Client: The target is a cupin domain protein: MELVHLTPTADELLAAAREASSGRAARSIRSGRDARLRQTLMALTRGRGLDDHVAPGEATLQVVVGSVRLRWEEQALDLDAGDWVELPDAVHALDAETDAVVLLTVSVR

The starting antibody Fv, numbered sequentially along each chain, is: VH: QVQLVESGGGVVQPGRSLRLSCAASGFNFEEAQMHWVRQAPGKGLEWVAVMFDIYNIIDYVDSVKGRFTISRDNSKNTLYLQMNRLRAEDTAVYYCARLNITYDPGDGKKAYLTFDVWGQGTTVTVSS VL: DIQMTQSPSSLSASVGDRVTITCRASQGIDYYLGWYQQKPGKAPKRLIYAADNLASGVPSRFSGSGSGTEFTLTISSVQPEDFVTYYCLQNYYRPFTFGGGTKVEIK

Consultant: Every structure and effect on binding here is computed rather than measured.

Client: Is the effect of heavy p.Tyr55Phe/p.Asp59Arg on affinity positive, negative, or null?

Consultant: Strongly negative, by prediction. In the starting design, heavy Tyr55 hydrogen-bonds to target His53, and heavy Asp59 forms a salt bridge with target Arg38. The mutant cannot be placed reliably on the target. Removing the hydroxyl and setting arginine against arginine could both contribute.

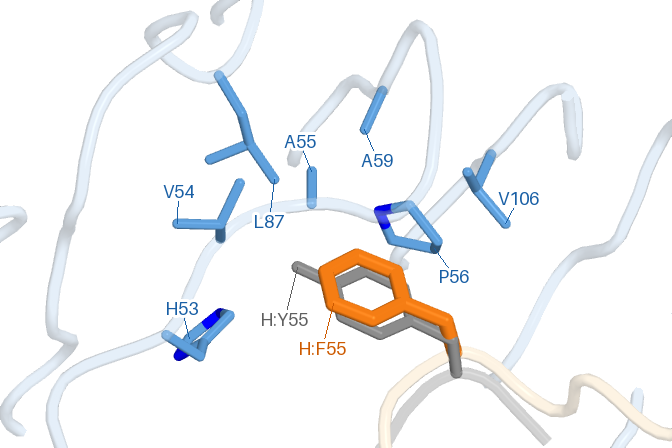
Heavy p.Tyr55Phe, with the old side chain gray, the new one orange, and target residues including His53 and Pro56 blue. Throughout, dashed lines are the polar contacts of just the one model drawn; the description keeps to bonds found in a majority of the models.

Client: Should heavy p.Asn28Lys/p.Phe52Leu/p.Asn56Tyr/p.Ala111Met go into affinity maturation?

Consultant: No; it is predicted to undermine binding. Heavy Lys28 gives up the hydrogen bond to target Asp51, and heavy Tyr56 the one to target Ser28. Heavy Leu52 still meets target Pro56, and heavy Met111 rests against target Val54 and Ala90. The added packing may not repay the lost polar contacts.

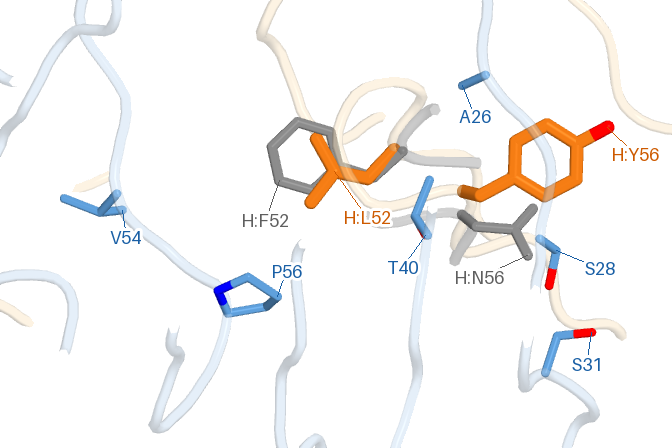
Heavy p.Phe52Leu/p.Asn56Tyr near target Ser28, Thr40 and Pro56.

Client: Does heavy p.Glu31Asp improve or worsen binding?

Consultant: It improves predicted binding, so this mutant becomes the incumbent, the design that further swaps build on. The shorter CDR-H1 acid keeps the salt bridge to target Arg24 and the hydrogen bond to the backbone of target Asp51, while shedding its packing against target Arg24 and Leu50. Heavy Ile54 now reaches target His53, and heavy Tyr55 target Leu104, suggesting that the neighbouring loop settles better.

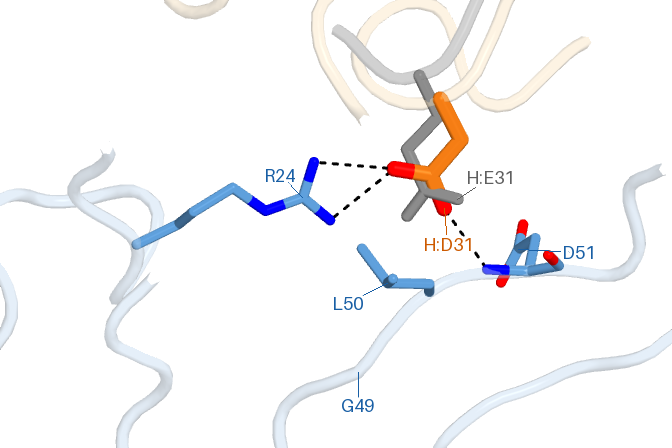
Heavy p.Glu31Asp beside target Arg24, Leu50 and Asp51.

Client: Choose one label for heavy p.Ile57Tyr with light p.Arg94Asp: beneficial, detrimental, or neutral.

Consultant: Beneficial, as modelled, and both swaps join the incumbent. Heavy Ile57 touches target Pro56, whereas the larger tyrosine spans target Pro56 and Val108. Light Asp94 stays against target Val108 and removes a positive charge near target Arg38. Broader packing, less repulsion or both could explain the gain.

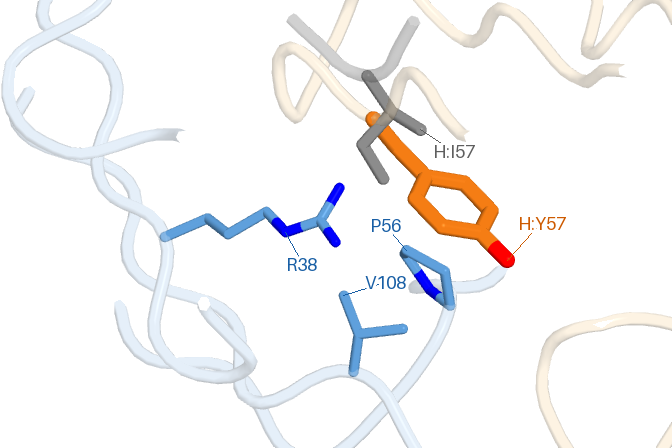
Heavy p.Ile57Tyr with target Arg38, Pro56 and Val108.

Client: Does heavy p.Asp31Tyr/p.Ile54Tyr/p.Asn56Gln with light p.Tyr93Asp make the binder stick better?

Consultant: No, predicted binding is far worse. Heavy Tyr31 cannot keep the salt bridge to target Arg24, and heavy Gln56 loses the hydrogen bond to target Ser28. Heavy Tyr54 adds a bond to the backbone of target Asp51, and light Asp93 still contacts target Arg109. The new rings may crowd the region around target Arg24.

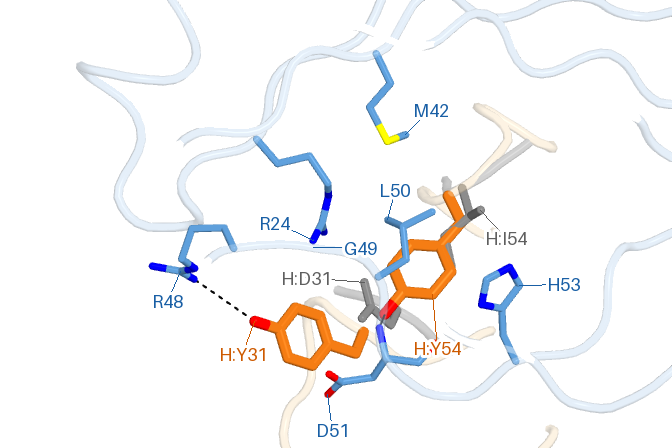
Heavy p.Asp31Tyr/p.Ile54Tyr near target Arg24, Leu50, Asp51 and His53.

Client: Is heavy p.Asp31Asn/p.Tyr57Leu/p.Ile101Val with light p.Tyr93Glu a stronger binder than the incumbent, or a weaker one?

Consultant: A weaker one, by prediction. Heavy Asn31 trades the salt bridge with target Arg24 for a hydrogen bond. The smaller heavy Leu57 and Val101 lose target Val108 and Asp52 respectively, while light Glu93 stays on target Arg109. The bridge from heavy Asp59 to target Arg38 also goes, so no single cause stands out.

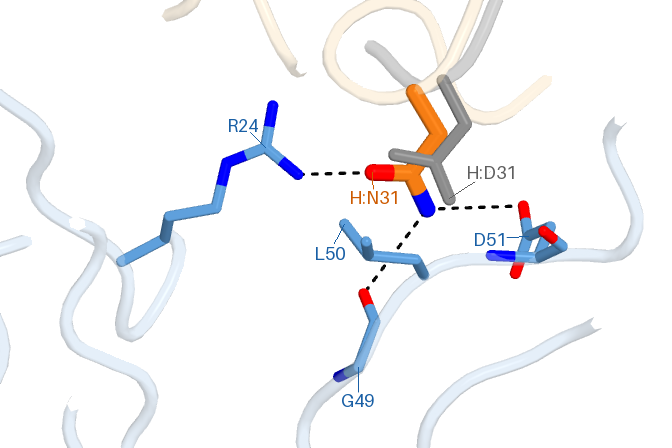
Heavy p.Asp31Asn beside target Arg24, Gly49 and Asp51.

Client: Is the effect of heavy p.Asn28Lys/p.Ile58Trp/p.Ile101Asn/p.Lys109Asn positive, negative, or null?

Consultant: About null in the prediction, so the incumbent stays. Heavy Lys28 forms a salt bridge with target Asp51, heavy Trp58 lies against target Gly32 and Arg33, and heavy Asn109 bonds backbone to backbone with target Val91. However, heavy Asn101 leaves target Asp52 and His53 for Val54, and heavy Asp59 loses its bridge. Gains and losses may cancel.

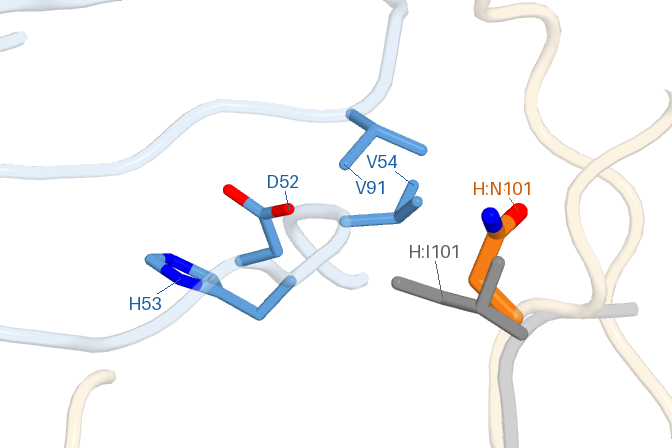
Heavy p.Ile101Asn among target Asp52, His53, Val54 and Val91.

Client: Should heavy p.Asp31Gly/p.Phe52Tyr be carried forward?

Consultant: No; expected binding drops sharply. Without a side chain, heavy Gly31 only grazes target Arg24, losing the salt bridge and the bond to target Asp51. Heavy Tyr52 keeps target Pro56 but loses His53. The missing acid is a plausible cause, though the swaps are not separated.

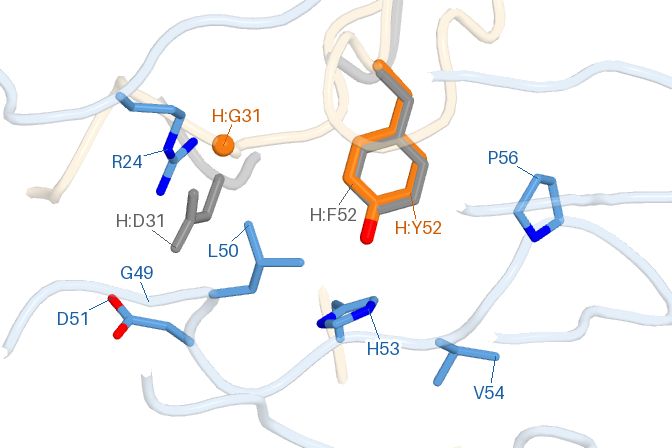
Heavy p.Asp31Gly/p.Phe52Tyr with target Arg24, Asp51, His53 and Pro56.

Client: Can you tell me whether heavy p.Tyr55Val/p.Ile58Val improves or worsens binding?

Consultant: It greatly worsens modelled binding. Heavy Tyr55, in CDR-H2, sits among target Ala55, Pro56, Leu87, Leu104 and Val106, and hydrogen-bonds to target His53 and His92. Valine reaches only target Pro56 and Val106. Heavy Val58 retains the backbone bond to target Arg38, which points to the underfilled pocket as the likelier problem.

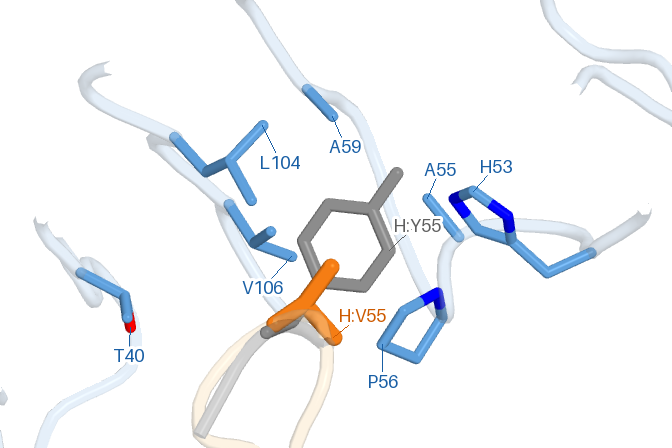
Heavy p.Tyr55Val among target His53, Pro56, Leu104 and Val106.

Client: Which label fits heavy p.Tyr55Phe/p.Ile101Thr: beneficial, detrimental, or neutral?

Consultant: Detrimental, as computed. Heavy Phe55 preserves the ring packing but has no hydroxyl for target His53 and His92. Heavy Thr101 merely brushes target Val54 and Val91, where isoleucine lies against target Asp52, His53 and Val91. Either loss could matter.

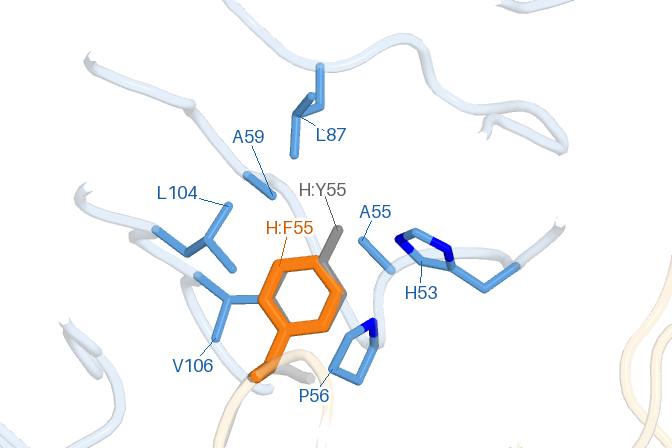
Heavy p.Tyr55Phe among target His53, Leu87, Leu104 and Val106.

Client: Does heavy p.Ile101Val alone make the binder stick better?

Consultant: No, it makes predicted binding worse. One carbon smaller, this CDR-H3 residue keeps target His53 and Val91 but loses Asp52. Isoleucine probably fills the site better. That contact cannot be the whole explanation, since it also disappears in the improved heavy Asp31 mutant and the neutral one containing heavy Asn101.

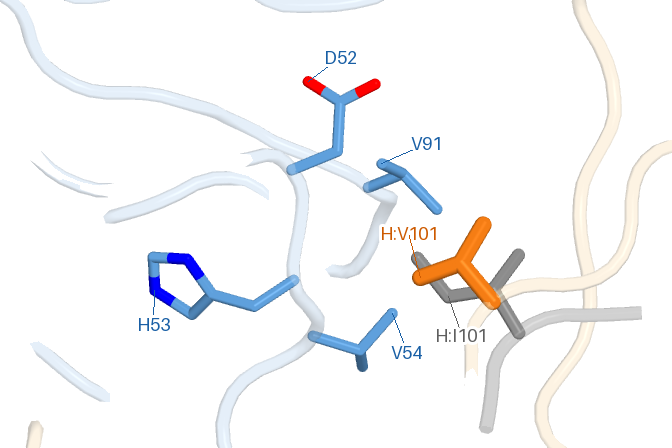
Heavy p.Ile101Val beside target Asp52, His53 and Val91.

Client: Which better describes heavy p.Ile101Val/p.Lys109Gly with light p.Tyr92Lys/p.Tyr93Glu: stronger than the incumbent, or weaker?

Consultant: Much weaker, the prediction says. Light Tyr92 and Tyr93 lean on target Arg109, which their charged replacements hardly reach. Heavy Val101 retains only target Val91, and heavy Gly109 loses a faint contact with target Glu73. Heavy Asp59 loses its bridge too. Aromatic rings offer arginine a broad surface, so removing them from CDR-L3 may compound the valine's cost.

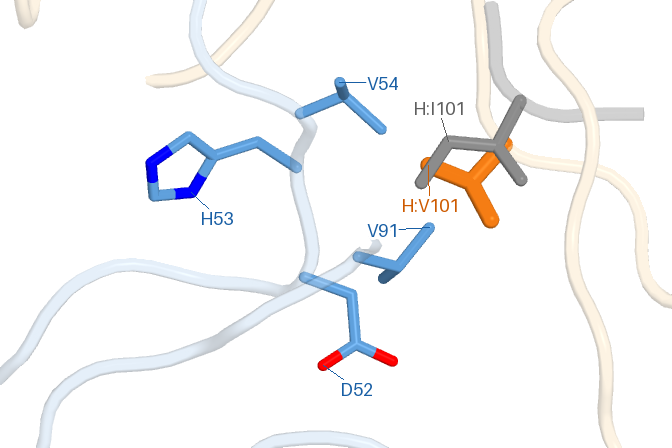
Heavy p.Ile101Val near target Asp52, His53, Val54 and Val91.

Client: Is the effect of heavy p.Ile54Ser/p.Tyr55Leu with light p.Tyr93Asp/p.Asp94Trp positive, negative, or null?

Consultant: Predicted to be strongly negative. No dependable bound arrangement emerges, so the new contacts are unknown. The swaps replace heavy Ile54 on target Leu50 and His53, the pocket-filling heavy Tyr55, and light residues on target Val108 and Arg109, plausibly disturbing several footholds at once.

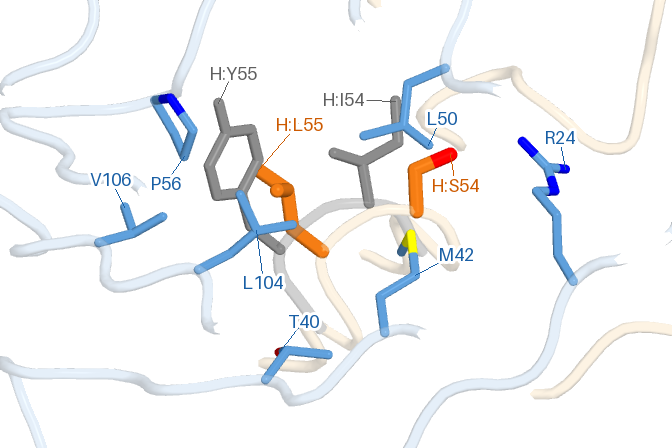
Heavy p.Ile54Ser/p.Tyr55Leu with target Leu50, Pro56, Leu104 and Val106.

Client: Should heavy p.Asp59Glu/p.Ile101Val go into affinity maturation?

Consultant: No; computed binding is far worse. Heavy Val101 again loses target Asp52. Heavy Glu59 still bridges to target Arg38, but the backbone bond from heavy Ile58 to that arginine disappears, and light Tyr92 and Asp94 come off target Arg109 and Val108. Since valine alone costs less, the longer acid may displace this edge of the interface.

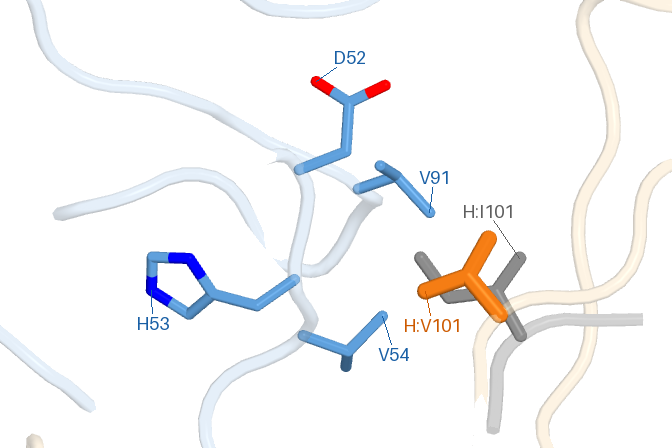
Heavy p.Ile101Val with target Asp52, His53 and Val91.

Client: Does heavy p.Glu30Arg/p.Asn100Gly/p.Lys109Ala/p.Ala111Gly improve or worsen binding?

Consultant: It improves predicted binding and becomes the incumbent. The contacts explain this poorly: heavy Arg30 still lies against target Arg24, but like charges replace a salt bridge. Heavy Ala109 settles against target Glu73, and heavy Tyr103 gains a hydrogen bond to target Asp52, a bond also seen in losing mutants. Heavy Gly100 and Gly111 add no contacts, though they might let CDR-H3 relax. No swap earns individual credit.

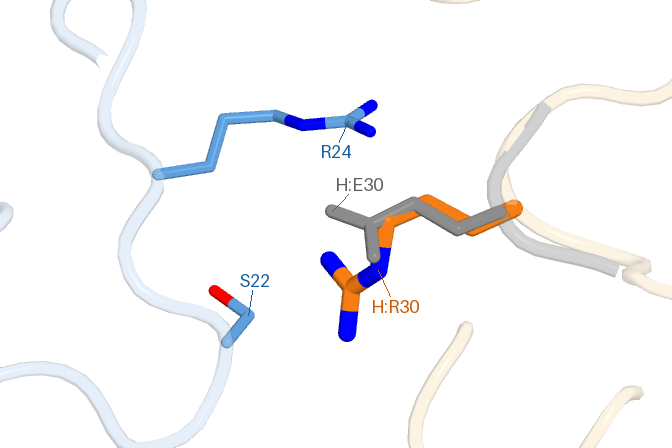
Heavy p.Glu30Arg beside target Ser22 and Arg24.

Client: Choose one label for heavy p.Ile54Asn: beneficial, detrimental, or neutral.

Consultant: Severely detrimental, as modelled. Asparagine keeps target Leu50 and gains a hydrogen bond to target Arg24, but loses target His53. Heavy Tyr55 also leaves target Leu104, heavy Asp59 loses its bridge, and light Tyr92 leaves target Arg109. A hydrophobic side chain here seems to help seat the wider interface.

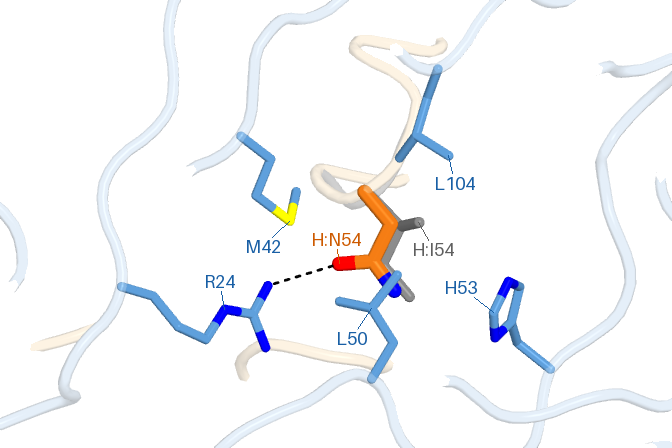
Heavy p.Ile54Asn among target Arg24, Leu50 and His53.

Client: Which design is best overall?

Consultant: The one carrying heavy p.Glu30Arg/p.Glu31Asp/p.Ile57Tyr/p.Asn100Gly/p.Lys109Ala/p.Ala111Gly and light p.Arg94Asp, predicted to bind far better than the start, with a confidently modelled interface: VH: QVQLVESGGGVVQPGRSLRLSCAASGFNFRDAQMHWVRQAPGKGLEWVAVMFDIYNYIDYVDSVKGRFTISRDNSKNTLYLQMNRLRAEDTAVYYCARLGITYDPGDGAKGYLTFDVWGQGTTVTVSS VL: DIQMTQSPSSLSASVGDRVTITCRASQGIDYYLGWYQQKPGKAPKRLIYAADNLASGVPSRFSGSGSGTEFTLTISSVQPEDFVTYYCLQNYYDPFTFGGGTKVEIK

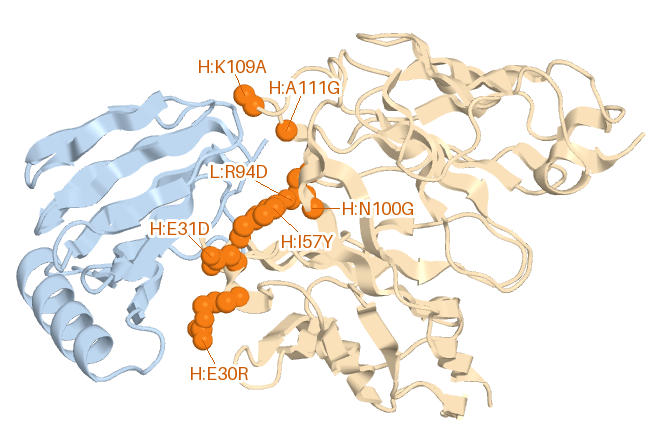
The final complex, with the target pale blue, the binder pale orange, and side chains that differ from the start as orange spheres.

Client: What does this target want from a binder?

Consultant: The predictions favor a CDR-H2 core with tyrosine at heavy 55, its ring in the hydrophobic pocket and its hydroxyl available to target His53 and His92. Beside it they favor hydrophobic heavy Ile54 on target Leu50 and His53, and aromatic heavy Phe52 and Tyr57 around target Pro56. Short acids at heavy 31 and 59 suit target Arg24 and Arg38, heavy Ile101 covers target Asp52, His53 and Val91, and light Tyr92 and Tyr93 hold target Arg109. Light Asp94 and small residues at heavy 100, 109 and 111 accompany predicted gains.

They disfavor shrinking heavy Tyr55, trimming heavy Ile101 to valine, making heavy Ile54 polar, removing or lengthening those short acids, and charging the light tyrosine positions. Only the preferences at heavy 31, 54 and 101 rest on isolated swaps; the others are inferred from combinations.